Nanobody substitutions against protein D1-like from Ornithodoros turicata

The nanobody covered a surface of protein D1-like made mostly of loops, where prolines, a methionine and a tryptophan lay among exposed backbone groups and charged side chains. Binding was never measured; all structures and outcomes here were computed predictions.

Target sequence: MFYGVEIFYWSAVLAIVEGQGDDASALKAHGVIPDVISDAPAQTLAVKYSSTAVIMGSKLDLETTSTTPTIELQATDGMFTLVMVDPDAPSRNAPKMKHWRHWLVVNVPANGDIGAGDTITEYNGPSPPAGSGPHRYVFLLYAQSSPVDVDAFKISSNRGQFNLDTITKLQGVSQLKAVNFFIAERSGAQALTGTVGKFHFLPILASLLLCISSSGEA

Starting nanobody sequence: EVQLLESGGGLVQPGGSLRLSCAASGRLSDFNLLAWFRQAPGKERELVSEIFFNTFTYYADSVKGRFTISRDNSKNTLYLQMNSLKPEDTAVYYCNAKDLNSPPGEQYWGQGTLVTVSS

Computed backbone of the complex, before any changes:
Amino acid sequence: MFYGVEIFYWSAVLAIVEGQGDDASALKAHGVIPDVISDAPAQTLAVKYSSTAVIMGSKLDLETTSTTPTIELQATDGMFTLVMVDPDAPSRNAPKMKHWRHWLVVNVPANGDIGAGDTITEYNGPSPPAGSGPHRYVFLLYAQSSPVDVDAFKISSNRGQFNLDTITKLQGVSQLKAVNFFIAERSGAQALTGTVGKFHFLPILASLLLCISSSGEA
Amino acid sequence: EVQLLESGGGLVQPGGSLRLSCAASGRLSDFNLLAWFRQAPGKERELVSEIFFNTFTYYADSVKGRFTISRDNSKNTLYLQMNSLKPEDTAVYYCNAKDLNSPPGEQYWGQGTLVTVSS
Repeated sequence: MFYGVEIFYWSAVLAIVEGQGDDASALKAHGVIPDVISDAPAQTLAVKYSSTAVIMGSKLDLETTSTTPTIELQATDGMFTLVMVDPDAPSRNAPKMKHWRHWLVVNVPANGDIGAGDTITEYNGPSPPAGSGPHRYVFLLYAQSSPVDVDAFKISSNRGQFNLDTITKLQGVSQLKAVNFFIAERSGAQALTGTVGKFHFLPILASLLLCISSSGEA
Repeated sequence: EVQLLESGGGLVQPGGSLRLSCAASGRLSDFNLLAWFRQAPGKERELVSEIFFNTFTYYADSVKGRFTISRDNSKNTLYLQMNSLKPEDTAVYYCNAKDLNSPPGEQYWGQGTLVTVSS
């Protein structure tokens, strides 16, 4: 009996340690520990962009990540805080604007319906500067011990230089439960969308030049 | 709504210099990613240079070392200093301003200024 119980206990501990070790190894290999978090949480956050699941550390393209993803939670009750940050703004070599806050939602219900939560920072997909190299886009999920009072929660509308301690010191937010991340990059060949094409259907060039000078006044 | 107006284009001989300006009607400091694009006749628009705040700059390989992007928030103006100009630099140059704080990333375009490099 004692020997069997101890073997079972150690087998369970090994399984838990191996799972946590795999997550910790990936987070450390990519520098998410310590650049963003100090310790690996128990779980990987399930994040999906349309049909594409985020695999920790995988590279995703800018178009795939341009719109809000969905999440799946392994929870039956409680509320959660979801944040997405880029520690590599403007570049990993000189991240003077870290952390760039891409998304922040509080009071997310246990069923993972982000739309039922309270959005503090609306989702902006990756827009790394051209030629800045790969950026990490890190999702963090925190458990809440009580609802966050959104009317009392004051945060700058500027997304740059965001201090994650703002979240961990927030009344009602306690434990980091899950993490995931992907990598994205913009080459110098990728232009920003939203072209002169927004004006492509305007009248011919001469008329366009004159109209724009006048309408700048209106 | 923010209006962007480019100026400083014109005709210049090869090897010459021009300084383009982009004046904003709103606060340029509200835009954290500013850029110059160009479009030559019959070609697609291409990114020439961009500046993220004052902390990171990008230059296309074709202009690297000849062009310098800068911004002056007190004058509400984005600049492109173009030196050692080549006939290949002939294009309409467009100013672009993007606010990465706003979803889905608010951006504005100027109407362009023509640069012609020929002898």

At the start, the binder's CDR2 rested against target Pro90, Met97, Trp100 and the loop from Pro129 to Ser132. CDR3 reached target Trp100, Glu122, Asn124, Asn158 and Arg159. Each step altered the best design so far, the incumbent, and was compared with it.

Step 1. Ser102Ala/Pro103Gly gave predicted affinity about level with the incumbent and was not kept. In CDR3, Ala102 retained the hydrogen bond to target Asn124, which used the binder's backbone and needed no serine hydroxyl. Gly103 gave up the proline's contact with target Glu122, the pose shifted, and binder Asn101 stopped packing against target Arg159. Those contacts appeared dispensable here.

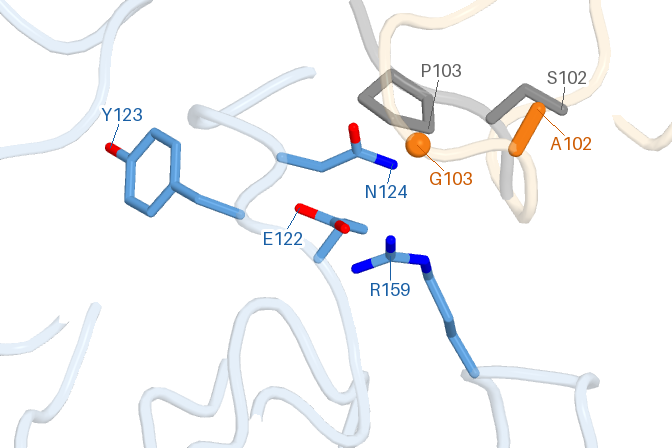
Ser102Ala/Pro103Gly, with old side chains in gray, new ones in orange, and target Glu122, Asn124 and Arg159 in blue. Each close-up shows one of several predicted models, with close polar atoms joined by dashes; a bond that most other predictions lack is treated as absent in the text.

Step 2. With Leu100Ser/Gly105Ala on the binder, predicted affinity fell far below the incumbent's, and the pair was dropped. Ser100 in CDR3 kept the backbone hydrogen bond to target Asn124 but lost the leucine's packing against target Trp100, which binder Asn32 met in a shifted pose. Position 105 only grazed target Asn124 before and after. Replacing a hydrophobic side chain with a small polar one was the likelier cause, though it was not tested alone.

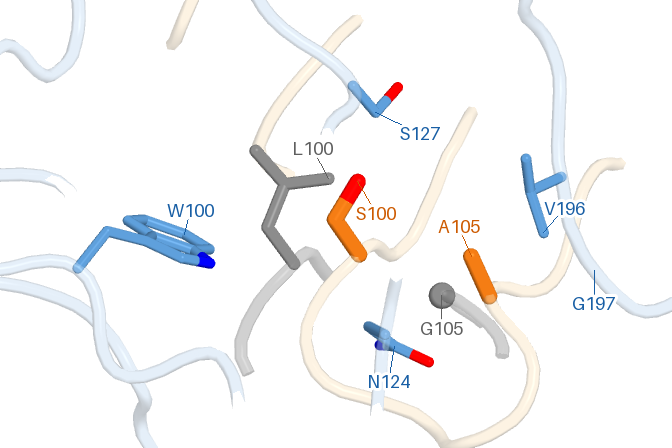
Leu100Ser/Gly105Ala with target Trp100, Asn124 and Ser127.

Step 3. Phe52Tyr/Tyr58Asn was expected to lower affinity sharply and was discarded. In CDR2, Phe52 had nestled among target Pro90, Met97, Trp100 and Pro129, while Tyr58 lay over target Ala130, Gly131 and Gly188. The variant could not be placed reliably. A hydroxyl in the nonpolar patch, the loss of a ring at 58, or both may have been responsible.

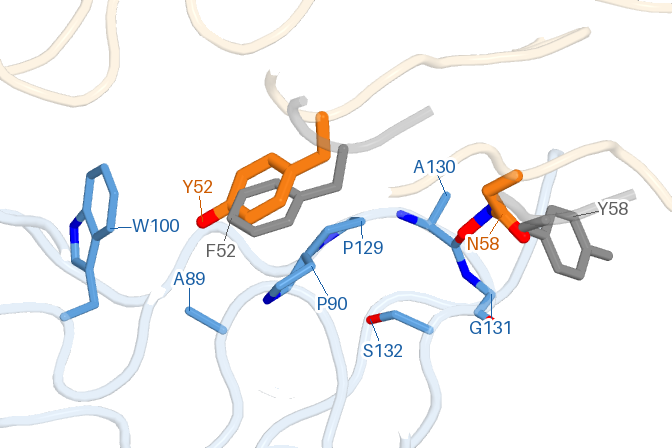
Phe52Tyr/Tyr58Asn with target Pro90, Trp100, Pro129, Ala130 and Gly131.

Step 4. For Pro103Leu/Pro104Val, the predicted outcome was a loss of affinity, so the incumbent stayed. Like the prolines, Leu103 rested on target Glu122 and Val104 brushed target Asn124, while binder Phe56 lost target Ser91. These contacts explained little; removing both prolines may have made CDR3 too flexible.

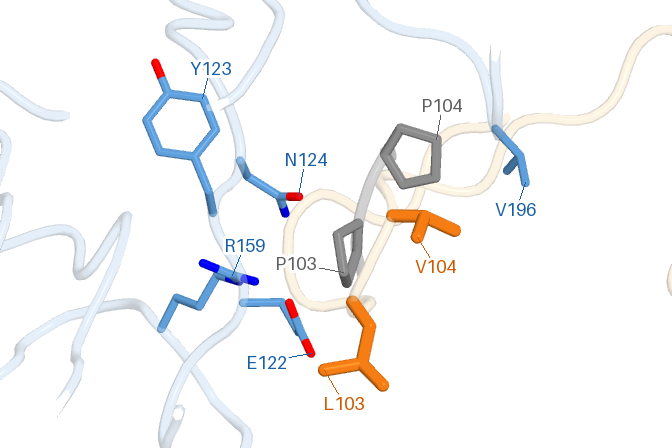
Pro103Leu/Pro104Val with target Glu122, Tyr123 and Asn124.

Step 5. Glu50His/Phe52Leu greatly reduced modelled target engagement and was set aside. Glu50 in CDR2 had formed a salt bridge with target Arg186 and a hydrogen bond to the backbone of target Ala130; histidine held no lasting contact. Leu52 only skimmed target Pro90 and Pro129, and binder Thr55 and Phe56 lost contacts as the pose moved. Both the missing charge and the missing ring plausibly mattered.

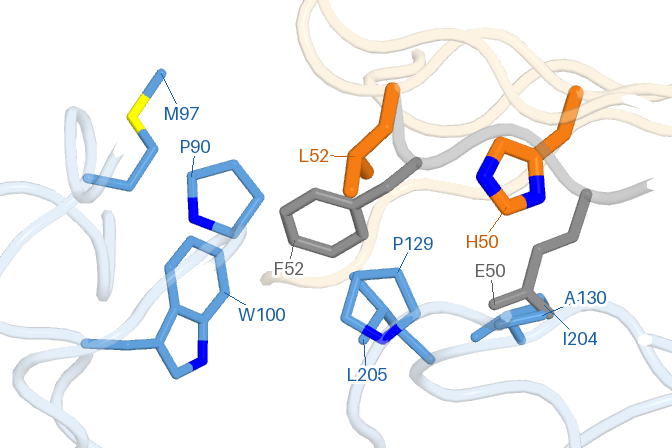
Glu50His/Phe52Leu with target Pro90, Met97, Trp100, Pro129 and Ala130.

Step 6. Glu50Pro/Asn101Leu gave a large loss of predicted affinity and was not kept. No dependable pose emerged. Proline could not replace the salt bridge to target Arg186, and leucine lacked the amide of CDR3's Asn101, a residue that had hydrogen-bonded to target Asn158 and Arg159. Either loss could have unsettled the complex.

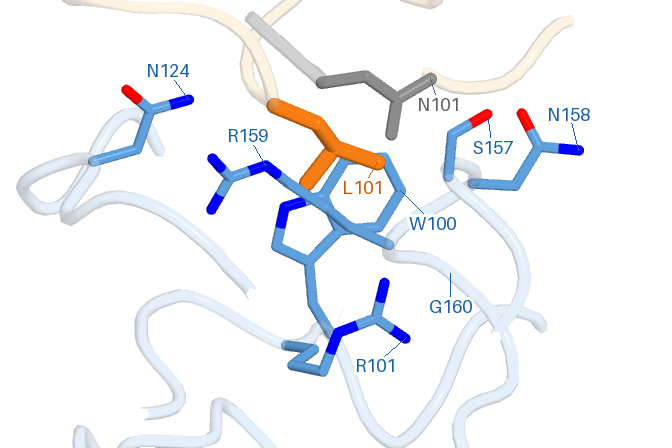
Asn101Leu, with the variant laid onto the earlier pose, beside target Asn158 and Arg159.

Step 7. With Phe56Leu/Tyr58Glu on the binder, predicted affinity decreased steeply, and the incumbent stood. Phe56 in CDR2 had covered target Pro90, Ser91, Pro129 and Ser132, with Tyr58 alongside on target Ala130 and Gly131. The variant's placement was uncertain, but broad rings probably suited these small residues better than a branched chain and a carboxylate did.

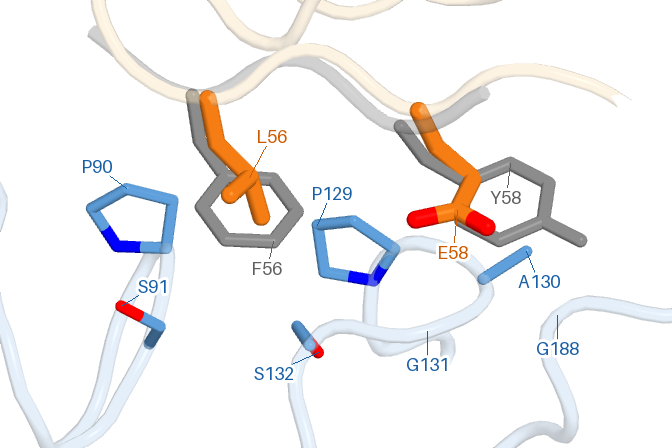
Phe56Leu/Tyr58Glu with target Pro90, Pro129 to Ser132, and Gly188.

Step 8. Phe52Asn/Asn101His was expected to lower affinity greatly and was dropped. The new contacts could not be established. Asparagine at 52 presumably matched the nonpolar patch around target Met97 and Trp100 poorly, while the bulkier histidine may have disturbed the hydrogen bonds to target Asn158 and Arg159.

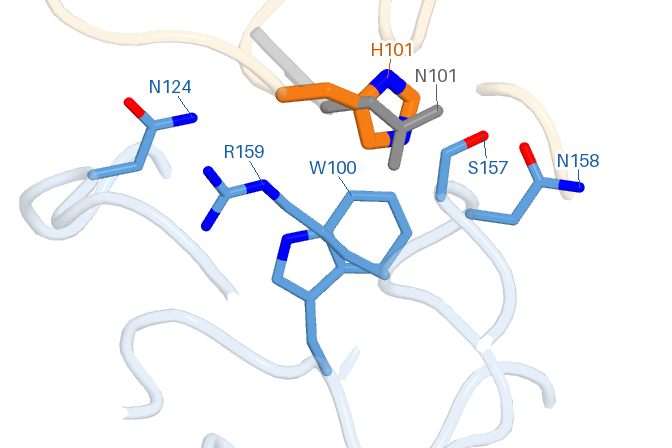
Asn101His, with the variant laid onto the earlier pose, beside target Ser157, Asn158 and Arg159.

Step 9. For Phe53Ile/Tyr58Trp, the prediction was little change in affinity, and the incumbent remained. In CDR2, Ile53 kept target Met97 but lost Trp100, and Trp58 kept target Ala130 and Gly188 but lost Gly131. In the shifted pose, binder Asn32 replaced binder Leu100 against target Trp100, and binder Leu47 reached target Ala191. The gains and losses may have cancelled.

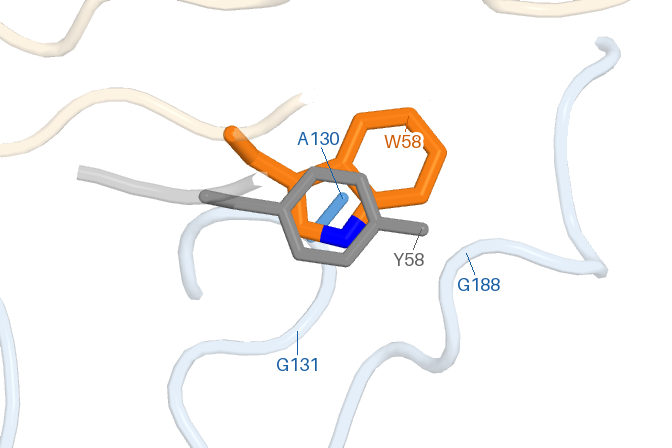
Tyr58Trp with target Ala130, Gly131 and Gly188.

Step 10. Thr55Val/Pro104His left modelled target engagement comparable to the incumbent's and was not adopted. With a methyl in place of threonine's hydroxyl, Val55 in CDR2 kept target Lys96 and added Pro90. His104 made no stable contact where proline had made hardly any, and binder Phe56 lost target Ser91.

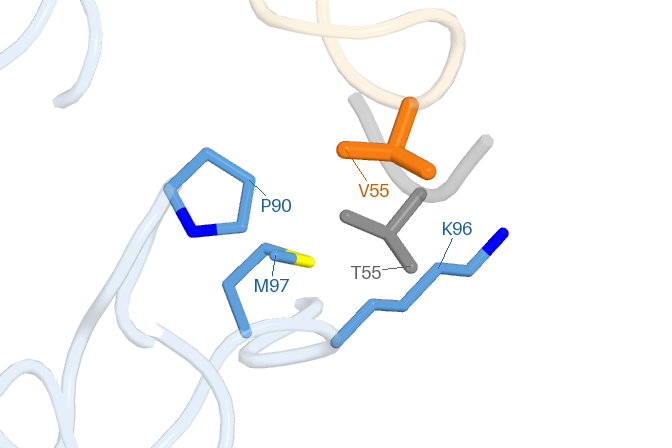
Thr55Val with target Pro90, Lys96 and Met97.

Step 11. Thr55Val/Phe56Tyr gave a gain in predicted affinity, and the variant became the incumbent. The pose shifted, and Val55 again touched target Pro90 and Lys96. Tyr56 kept the ring's packing on target Pro90, Pro129 and Ser132 and added hydrogen bonds to the backbone of target Ala130, Gly131 and Ser132. Since Val55 had brought no net gain alongside His104, the new hydroxyl was the probable source, although Tyr56 was never tested alone.

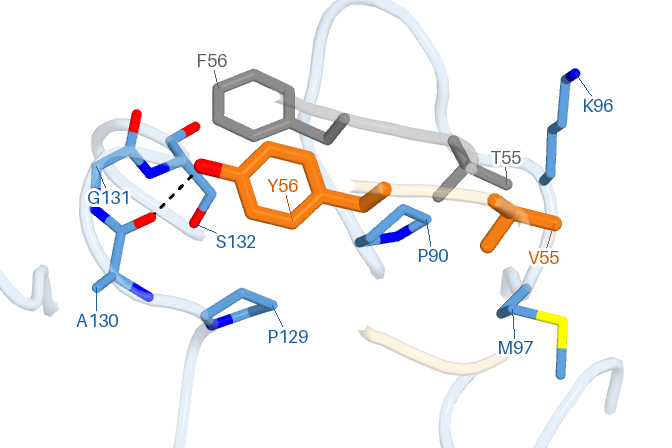
Thr55Val/Phe56Tyr with target Pro90, Lys96 and Pro129 to Ser132.

Step 12. With Tyr56Asp/Ser102His on the binder, predicted affinity fell far below the new incumbent's, and the pair was discarded. Asp56 touched only target Pro90, apparently too short to reach the backbone that tyrosine had bonded to. His102 lost the backbone hydrogen bond to target Asn124 that serine and alanine had both allowed, perhaps because of its bulk. The pose moved, and binder Val55 left target Pro90.

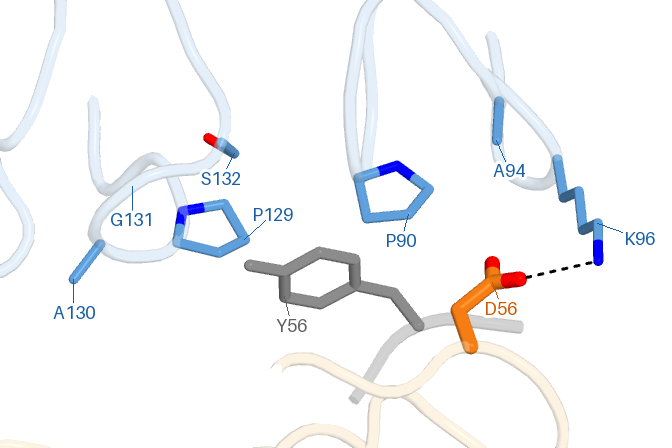
Tyr56Asp with target Pro90 and Pro129 to Ser132.

Step 13. Tyr58Asn/Asn101Leu was expected to weaken binding severely and was not kept. It removed the ring over target Ala130, Gly131 and Gly188 and the amide beside target Arg159, and yielded no trustworthy pose. Each substitution had appeared in an earlier large loss, but always with a partner, so their shares remained unknown.

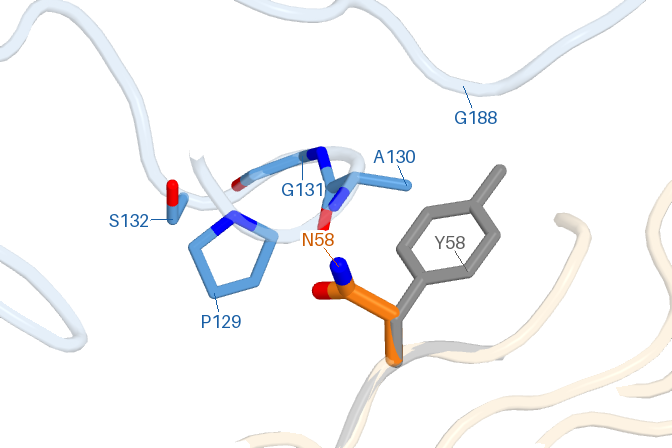
Tyr58Asn, with the variant laid onto the earlier pose, beside target Ala130, Gly131 and Gly188.

Step 14. For Leu33Met/Gly105Ala, the predicted outcome was a gain of affinity, and both substitutions were carried forward. Leu33 in CDR1 had scarcely reached target Arg186, whereas the longer, flexible methionine settled against target Pro129. Ala105 brushed target Asn124, where glycine had held no stable contact. The pose shifted, and binder Glu50 stopped packing against target Ala130. The added nonpolar contact may have explained the gain, though a stiffer CDR3 could also have helped.

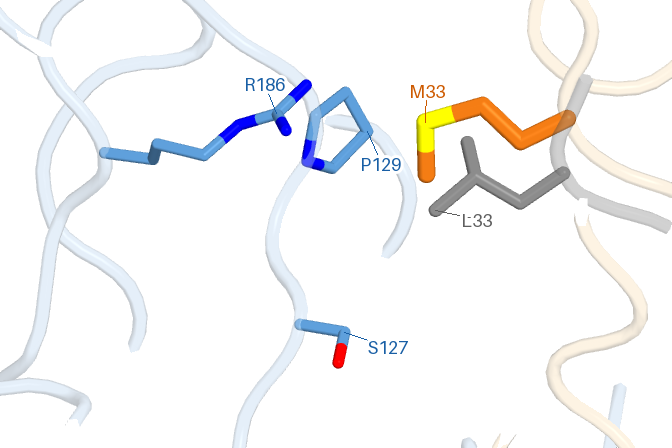
Leu33Met with target Ser127, Pro129 and Arg186.

Step 15. Phe52Ile/Phe53Tyr strongly reduced modelled target engagement and was dropped. Ile52 kept target Pro90 and Pro129 but lost Met97 and Trp100, although Tyr53 still covered those two and added Pro90. As the pose moved, binder Glu50 lost its hydrogen bond to target Ala130, and binder Val55 and Tyr56 lost some packing. This suggested that the ring at 52 had helped seat the rest of CDR2.

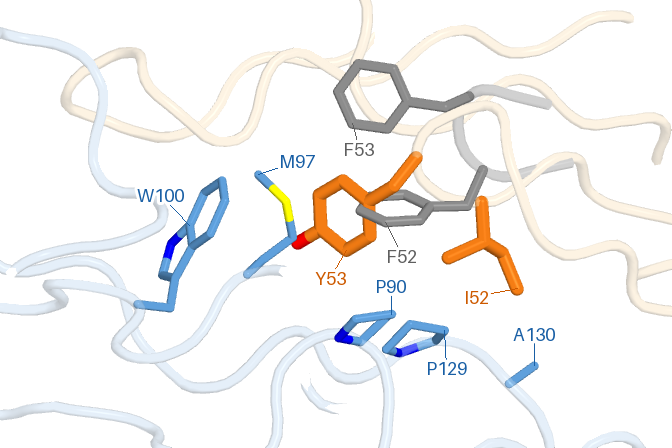
Phe52Ile/Phe53Tyr, with the old binder laid onto the new pose, beside target Pro90, Met97, Trp100 and Pro129.

The best design came from step 14 and carried Leu33Met/Thr55Val/Phe56Tyr/Gly105Ala. It was predicted to bind better than the starting nanobody, with a confidently modelled interface.

Final sequence: EVQLLESGGGLVQPGGSLRLSCAASGRLSDFNMLAWFRQAPGKERELVSEIFFNVYTYYADSVKGRFTISRDNSKNTLYLQMNSLKPEDTAVYYCNAKDLNSPPAEQYWGQGTLVTVSS

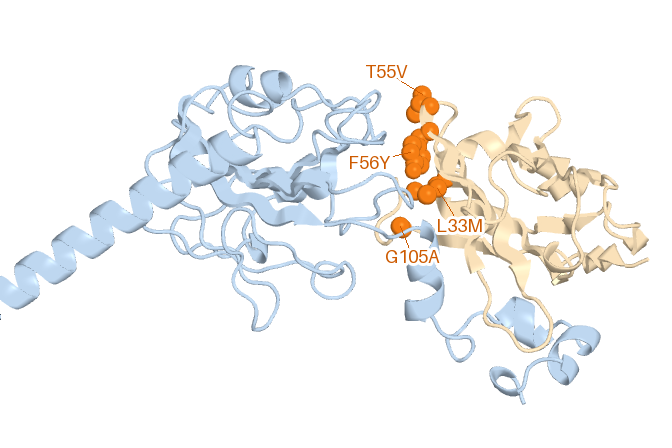
The final complex, with the target in pale blue, the binder in pale orange, and side chains that differ from the start as orange spheres.

The predictions favored an interface carried by an aromatic CDR2. They preferred phenylalanine at binder position 52, against target Pro90, Met97, Trp100 and Pro129; tyrosine at 56, bonding to the target backbone from Ala130 to Ser132; and a large ring at 58. Binder Glu50 supplied the charge opposite target Arg186, and nonpolar Met33 and Val55 extended the packing onto the target's prolines. In CDR3, they favored hydrophobic Leu100, the amide of Asn101 beside target Asn158 and Arg159, and a small residue at 102.

They disfavored every variant that replaced binder Glu50, Phe52, Leu100 or Asn101, removed the ring at 56 or 58, or removed both CDR3 prolines, although variants lacking just one proline were tolerated. Because all substitutions came in pairs, these preferences for single positions remained inferences.